The target was an FBD domain-containing protein from Poaceae.

Target sequence: MNVMEDRDLAFMLERSPVLEILVIMGSQSQVRLRLISQSLRCVQLGHTYLEDIDVVDAPSLERLFLWDTILTGELTPPRMSSTRNHSSRLNIGRAPNLRMLGYLHPGGQELGITNSVIVAGSKESIVPSVQILAIEVQFGIRDAVKKVPGFLRCFPNLETLHVHSSSISEEPTGKVNLKFWQEGGPIKCVLQSLKKVFFNEFQGSKSEVAFLKFIAERGRVLEQMAVVVARECFSLGGNVNAKLKPLTSAKWNNKACKLELFKSPHDDVGGPAYSVEKACDFEFADPFDLNYHYKPERISVS

Starting minibinder sequence: MRRRRLRVSDEFVELFAERFDVDLDDLIVRAFIFIDNEGSDHLKLIINLDGDDDDFPFDDDGGETDIEFFAA

The predicted pose of the binder on its target:
């Protein structure tokens, strides 16, 4: 296994002034990339052993997708991956048009923002252009869940949030309850801009419900919440409606918000569904929304 | 949506393989001019580092052009 050096795509990007879409799939080595391009609008990295991505200067970049990324600590055999302390890094430098971003991995990925923005006379480390964010969260890992607010605070104008629950954890480190969310201070996008939340692979844990309940209770402009329940949740013999009752009976800030509950159409997918082709289609509004395009089975709420 | 495949120069493939330290036998590069629903042309580059053609996300159906990506 070769350790990749820092990769500068300048050799190709300088000679490709009209290149708009770059897709890199697979790698047998850890990926370390620097993105400098005046023309790129969409970048997709899939099946990569992600270590470090630095969006240095990409003024036209609208979409950055990280599909099926393998975090650095997961290069070892499955039994040994849980002992690694290494995390991957994503840094957003100059990307003023970046609109869609994901999947990010709170708890397994460090997010840096080095292009400060002036807001009300103060510099803030935010990416105000991002409107659609996708995150993958291990809700059984306390430290991972506790990182989520920091990620969301980077995107104050976020309108759509996709959450994929990867709650398979051999040794859960603890629960995160509603009080954590309530005491963590305001999250601007939740209060002011977040209109849609899509939560995939709900496992029925209290940590997941606490997060969703917090969003529901604080989401002033929240119009839609869709929860896709993992098929494993039904197989465990649990009453799915009972696990979701705290959410359906929550004190929703926007009482007009549409809550929809679905059964996942897929067994054991290992990660979020994606389509490189749809993600390259600028007429396709939300490439993270593929689970709902395949019409998951609706769950009746009584 | 319609696409037309471009030839990819040997220079690009060799430079990319060197810079990313990958075996040429594992590297698959396809370049396309891609026409959206509004009739605009878009240059797309797809690089597969695993050597597995079956995982390529799509193929074009508009034929190959004489235009070469990364020509000198």
């Amino acid at each position: 296994m070769n350790v990749m050096e820092d990769r500068d795509l300048a050799f190709m990007l300088e000679r490709s002034p009209v290149l708009e879409i770059l897709v890199i799939m697979g790698s047998q080595s850890q990926v370390r990339l620097r993105l400098i391009s005046q023309s790129l609008r969409c970048v997709q990295l899939g099946h990569t052993y992600l270590e470090d991505i630095d969006v240095v200067d990409a003024p036209s970049l609208e979409r950055l997708f990280l599909w099926d990324t393998i975090l650095t600590g997961e290069l070892t055999p499955p039994r040994m991956s849980s002992t690694r302390n290494h995390s991957s890094r994503l840094n957003i430098g100059r990307a003023p048009n970046l609109r869609m971003l994901g999947y990010l991995h709170p708890g397994g990925q460090e997010l840096g923002i080095t292009n400060s923005v002036i807001v009300a006379g103060s510099k803030e480390s935010i990416v105000p252009s991002v409107q659609i964010l996708a995150i993958e969260v291990q809700f059984g890992i306390r430290d991972a869940v506790k990182k989520v607010p920091g990620f969301l605070r980077c995107f104050p104008n976020l309108e759509t949030l996709h959450v994929h629950s990867s709650s398979i954890s051999e040794e859960p480190t603890g629960k995160v309850n509603l009080k954590f969310w309530q005491e963590g201070g305001p999250i601007k996008c939740v209060l002011q801009s977040l209109k849609k939340v899509f939560f995939n692979e709900f496992q029925g844990s209290k940590s997941e419900v606490a997060f969703l309940k917090f969003i529901a209770e604080r989401g002033r402009v929240l119009e839609q919440m869709a929860v896709v329940v993992a098929r494993e949740c039904f197989s465990l013999g649990g009453n799915v409606n009972a696990k979701l009752k705290p959410l359906t009976s929550a004190k929703w800030n926007n009482k007009a918000c549409k809550l929809e509950l679905f059964k996942s159409p897929h067994d054991d997918v290992g990660g979020p569904a994606y389509s490189v082709e749809k993600a390259c289609d600028f007429e396709f509004a939300d490439p993270f929304d593929l689970n709902y395009h395949y019409k998951p089975e609706r769950i009746s709420v009584s | 949506m319609r696409r037309r495949r471009l030839r990819v120069s040997d220079e690009f493939v060799e430079l990319f393989a060197e810079r990313f330290d990958v075996d040429l036998d594992d590297l698959i590069v396809r370049a396309f001019i891609f026409i959206d629903n509004e009739g605009s042309d878009h240059l797309k580059l797809i690089i597969n580092l695993d050597g597995d053609d079956d995982d390529f996300p799509f193929d074009d159906d508009g034929g190959e052009t004489d235009i070469e990506f990364f020509a000198a």

All structures and outcomes described here were computed, and none was checked by experiment.

## Variant 1: E38Y

The first swap put tyrosine in place of E38, a binder loop residue lying near the like-charged E283 of the target. It was predicted to be deleterious, and the starting design remained the parent. The variant could not be placed reliably on the target, so no contacts explained why removing an apparent repulsion should hurt.

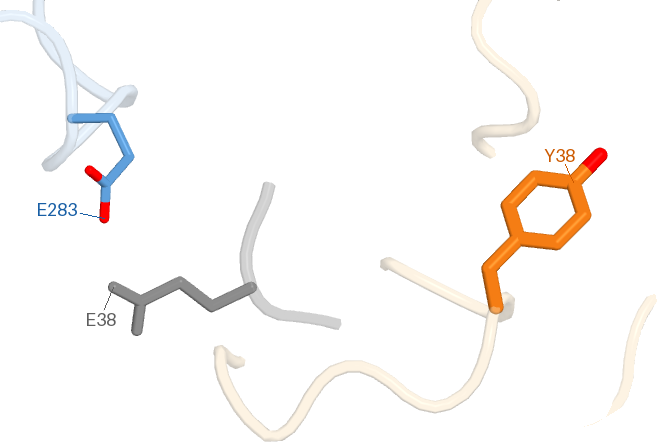
E38Y is laid onto the parent's pose near target E283, with the old side chain in gray, the new one in orange and the target in blue. In every panel, a dashed line is a polar contact in that particular model; the text goes by what most predictions agree on, which may be fewer bonds.

## Variant 2: R19F

In the binder's first helix, R19 rested against target F11. Exchanging it for phenylalanine was predicted to be neutral, and the parent was kept. The new residue met target R7, D8, L9 and M12 and made a backbone hydrogen bond to R7, while binder P57 and F58 gained contacts. However, position 19 no longer touched F11, and binder F20 left target L33, so gains and losses may have cancelled.

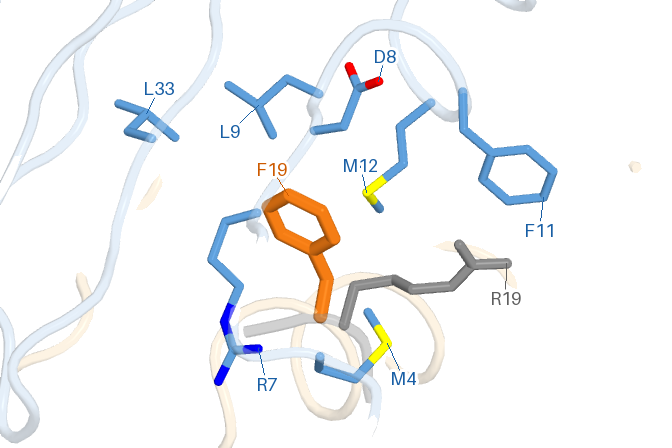
R19F is shown among target M4, R7, D8, L9, F11, M12 and L33.

## Variant 3: E38S

The loop glutamate near target E283 was next replaced by serine. The result was a poorer predicted binder, with no dependable pose, and it was set aside. Since a small polar side chain and a large aromatic one both fell short, glutamate may have supported the loop in a way the contacts did not reveal.

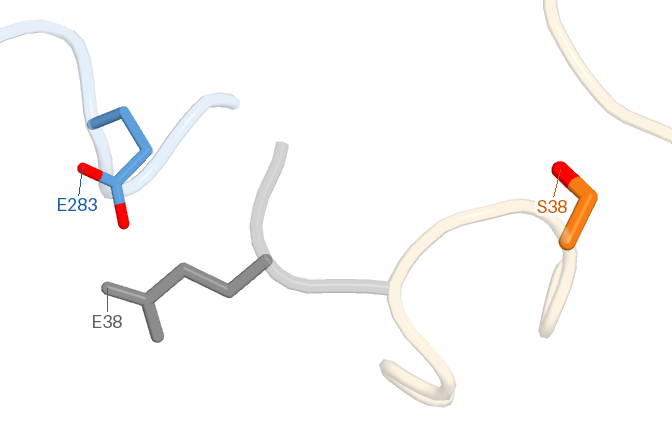
E38S is laid onto the parent's pose beside target E283.

## Variant 4: L49N

Binder L49, just beyond the third strand, lay against target I24, G26 and S27 and hydrogen-bonded to M25, backbone to backbone. With asparagine in its place, the modelled interface deteriorated, and leucine stayed. The variant's placement was uncertain, but a polar amide was probably a poor substitute for hydrocarbon next to I24.

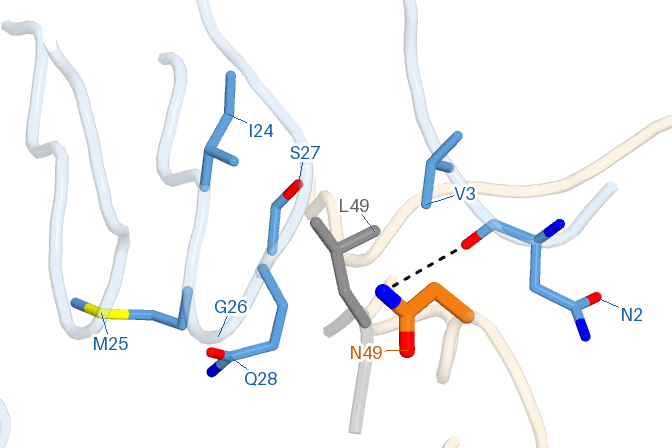
L49N appears with nearby target residues, including I24, M25, G26 and S27.

## Variant 5: R19Q

Glutamine replaced the helix arginine that leaned on target F11, shortening the side chain and removing its charge. This swap was expected to hurt and was not carried forward. No trustworthy pose emerged, and the cause remained unclear. Loss of charge alone was an unlikely explanation, because uncharged phenylalanine had been tolerated.

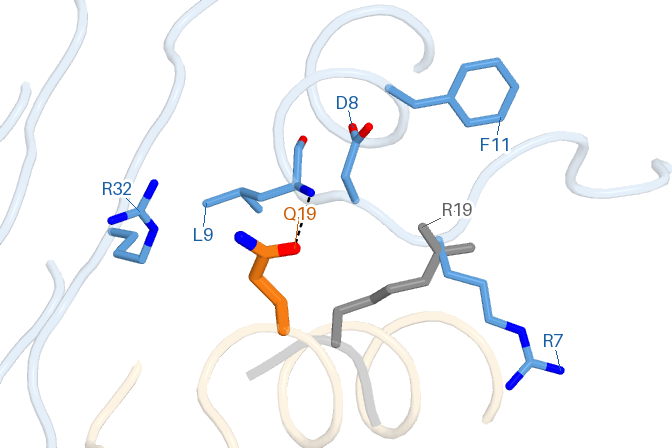
R19Q is drawn with target R7, D8, L9, F11 and R32.

## Variant 6: L15F

One helical turn away, binder L15 also touched target F11. Swapping it for phenylalanine brought a predicted loss, leaving the parent unchanged. The complex had no well-defined arrangement. Although aromatic rings often pair well, binder F12, F16 and R19 already surrounded F11, and there may have been no room for another rigid ring.

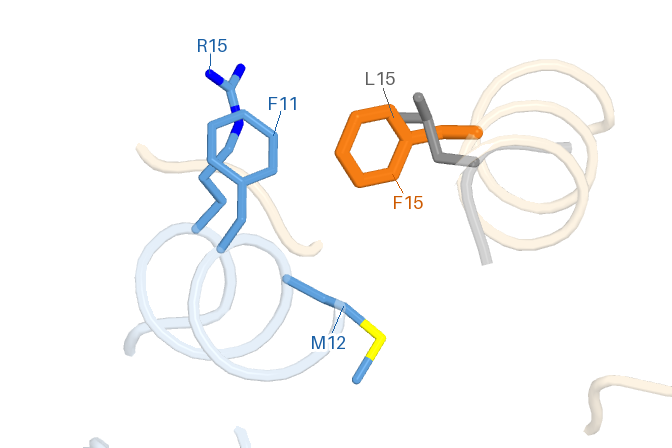
L15F is shown beside target F11, M12 and R15.

## Variant 7: L49Q

The leucine lying along target I24, G26 and S27 was now changed to glutamine, which is one methylene longer than asparagine. The swap was predicted to be deleterious and was dropped. Again the binder could not be positioned with confidence. The matching outcomes for two amides of different reach suggested that polarity, more than length, was the difficulty.

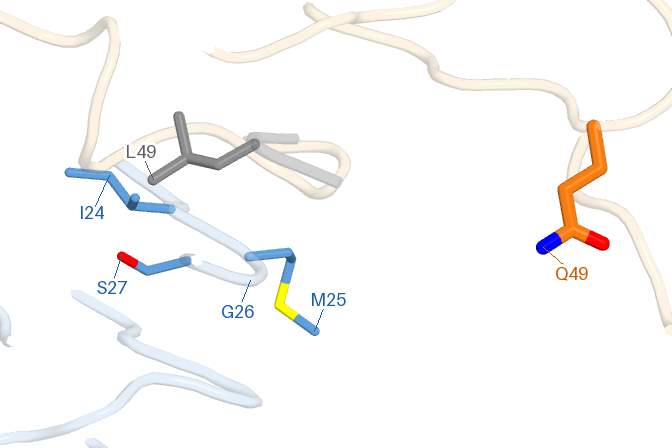
L49Q is laid onto the parent's pose alongside target I24, M25, G26 and S27.

## Variant 8: L45F

In the binder's third strand, L45 formed backbone hydrogen bonds with target I21 and V23, while its side chain nestled among M12, L19 and L22. Phenylalanine here made a poorer predicted binder, so leucine was retained. The pose was unreliable, but a plausible reading was that the larger ring overfilled the space and disturbed the strand pairing.

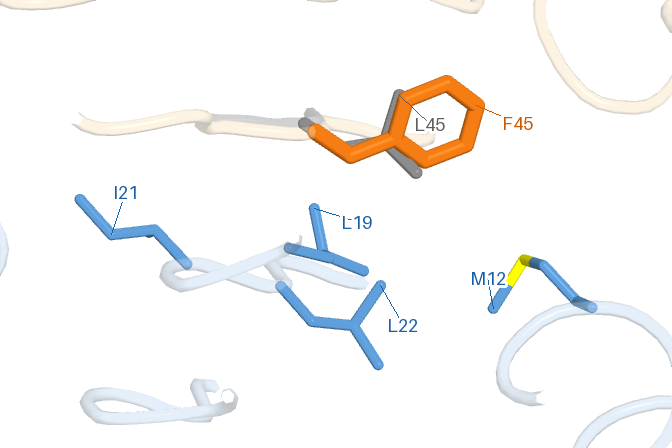
L45F appears among target M12, L19, I21 and L22.

## Variant 9: K44M

The neighbouring strand residue, K44, contacted target I21 and C280 and was swapped for methionine. The modelled interface improved, and this variant became the parent. M44 kept the same partners, while binder F20 gained contact with target D8 and binder F34 with C280. Methionine offered a long, flexible side chain without a charge, which probably suited these nonpolar neighbours better.

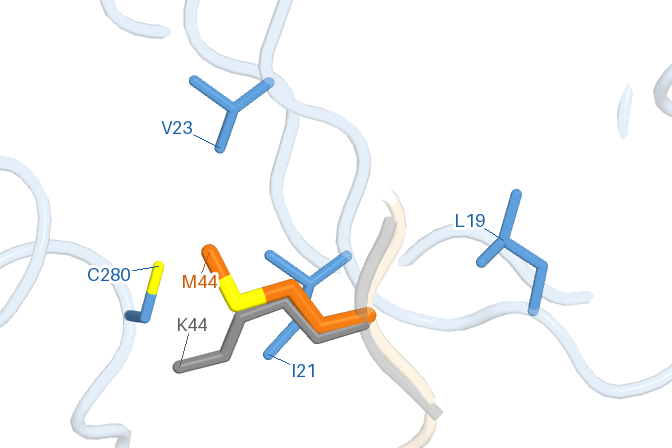
K44M is shown with target L19, I21, V23 and C280.

## Variant 10: L43P

On the new parent, proline replaced L43, a third-strand residue that touched target V18 and L19 and shared backbone hydrogen bonds with E20 and I21. The predicted loss was large, and the swap was discarded. No credible pose was obtained. Proline lacks an amide hydrogen and restricts backbone geometry, so it probably broke the pairing between the binder and target strands.

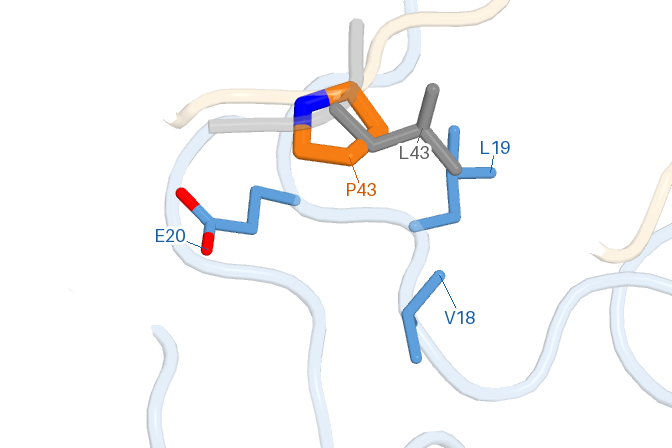
L43P is drawn next to target V18, L19 and E20.

## Variant 11: F58K

The binder loop residue F58 lay against target V276 and E277. Lysine in its place was predicted to hurt, and the parent stood. K58 made no lasting contact with the target, despite the opposite charge on E277. Binder P57 also lost target V276, although binder D55 reached M25. The ring had probably held this loop against the target helix through nonpolar packing that lysine could not reproduce.

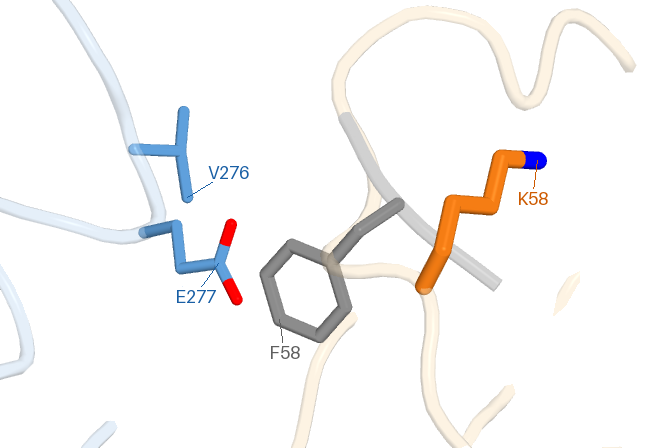
F58K is shown with target V276 and E277.

## Variant 12: L43A

Binder L43, which sat against target V18 and L19, was trimmed to alanine. The modelled interface neither improved nor deteriorated appreciably, so leucine remained. A43 still touched both residues and preserved the backbone hydrogen bonds to E20 and I21, though binder F20 lost target D8. Set beside the proline result, this suggested that the backbone mattered more here than side-chain size.

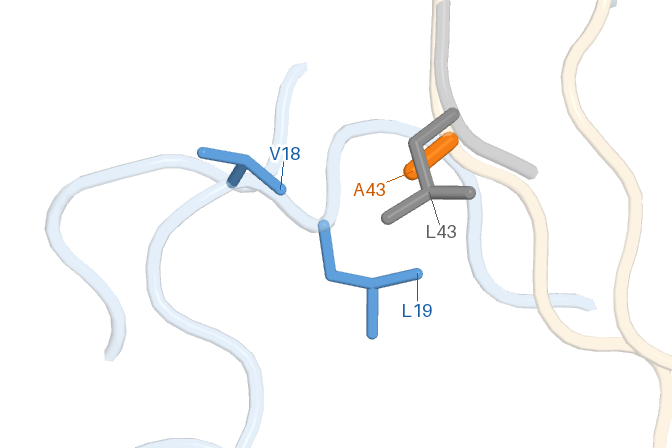
L43A appears beside target V18 and L19.

## Variant 13: R19E

Glutamate reversed the charge at binder position 19, where arginine contacted target F11. The swap was predicted to be neutral and was not adopted. E19 still rested on F11, while binder F20 gained a backbone hydrogen bond to target R7 and lost contact with D8. A positive charge thus seemed unnecessary. The contacts did not explain why the similarly shaped glutamine had fared worse, although it had been tried on a different parent.

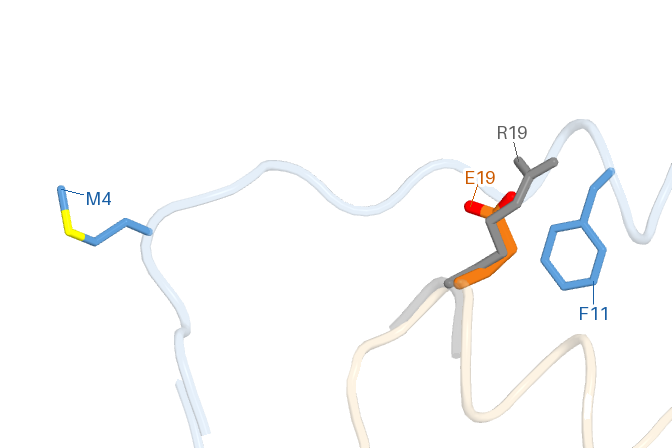
R19E is drawn with target M4 and F11.

## Variant 14: F34Q

In the binder's second strand, F34 lay against target C280. Replacing it with glutamine gave a predicted gain, and the parent now carried both K44M and F34Q. Q34 hydrogen-bonded to the backbone of C280, and binder F58 came into contact with that same residue. The amide probably satisfied a backbone polar group that phenylalanine could not, while F58 supplied nonpolar cover.

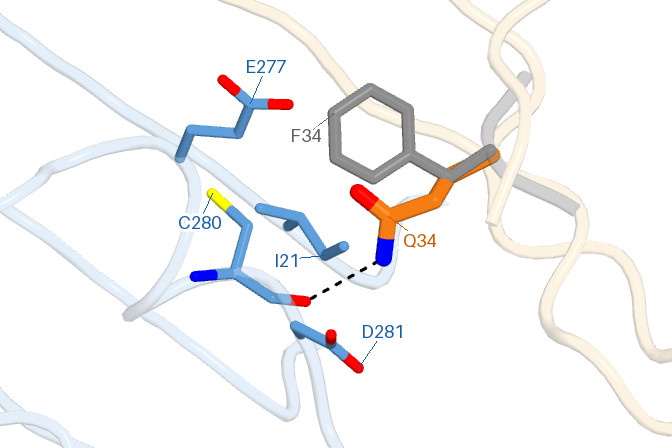
F34Q is shown among target I21, E277, C280 and D281.

## Variant 15: I46V

Binder I46, in the third strand, touched target V23 and was shortened by one carbon to valine. This was predicted to be beneficial, and the swap joined K44M and F34Q in the parent. V46 still met V23, while binder F20 gained target F11 and binder F58 lost E277. Valine kept the branching that favors strands and may have fitted more comfortably, though the contacts alone did not establish why.

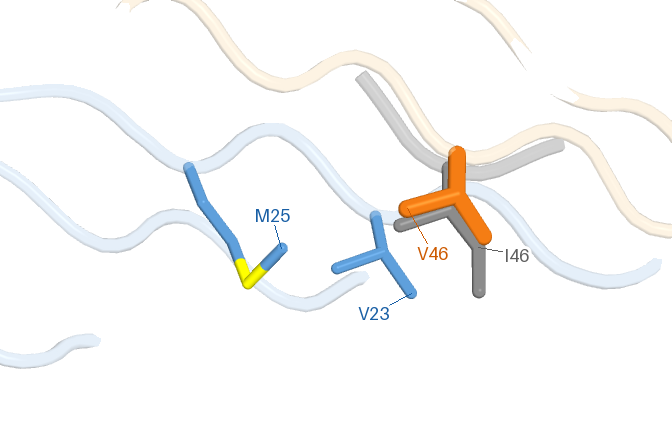
I46V appears with target V23 and M25.

## Variant 16: L43Y

Tyrosine was placed at binder position 43, where leucine touched target V18 and L19. The variant was about as good a predicted binder as the parent, which was retained. Y43 kept V18 and the backbone hydrogen bonds to E20 and I21 but gave up L19, which binder F69 picked up. Binder N37 also stopped packing against target E283. The position again seemed tolerant as long as its backbone could pair.

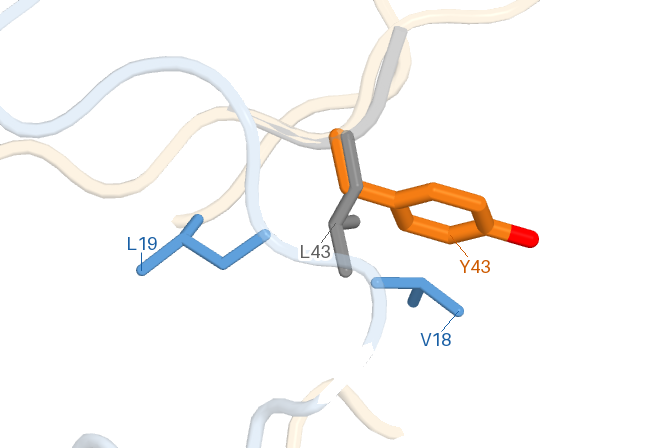
L43Y is drawn beside target V18 and L19.

## The best design and what the target favored

The best design was variant 15, combining K44M, F34Q and I46V. It was a far better predicted binder than the starting design, and its interface was modelled with confidence.

Final sequence: MRRRRLRVSDEFVELFAERFDVDLDDLIVRAFIQIDNEGSDHLMLVINLDGDDDDFPFDDDGGETDIEFFAA

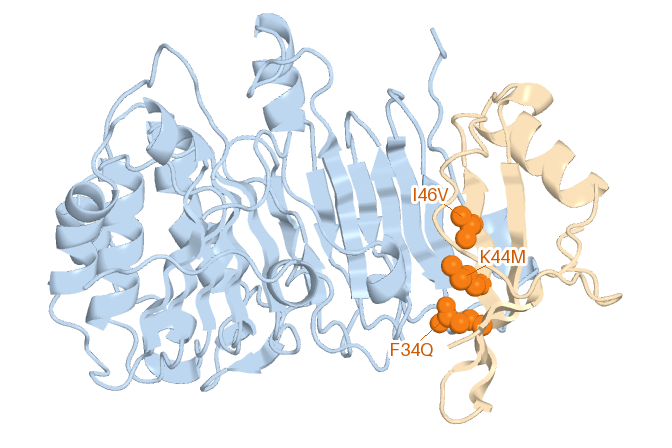
The whole final complex is shown with the target in pale blue, the binder in pale orange and the side chains changed by F34Q, K44M and I46V as orange spheres.

The predictions favored a binder whose residues 43 to 49 paired, backbone to backbone, with target E20 to M25. Position 43 accepted alanine, leucine or tyrosine, but proline was strongly disfavored. The other tested positions in this stretch did best with moderately sized nonpolar side chains: methionine over lysine at 44, leucine over phenylalanine at 45, valine over isoleucine at 46, and leucine over either amide at 49.

Two patches flanked this strand in the models. In one, binder F12, L15, F16 and F20 covered the region around target F11 and M12. Leucine was preferred to phenylalanine at 15, whereas position 19 tolerated arginine, phenylalanine or glutamate, though not glutamine. In the other, around target V276 and C280, the predictions favored a hydrogen-bonding glutamine at binder position 34 and a nonpolar ring over lysine at 58. They also favored keeping binder E38 over tyrosine or serine, despite the like charge on nearby target E283.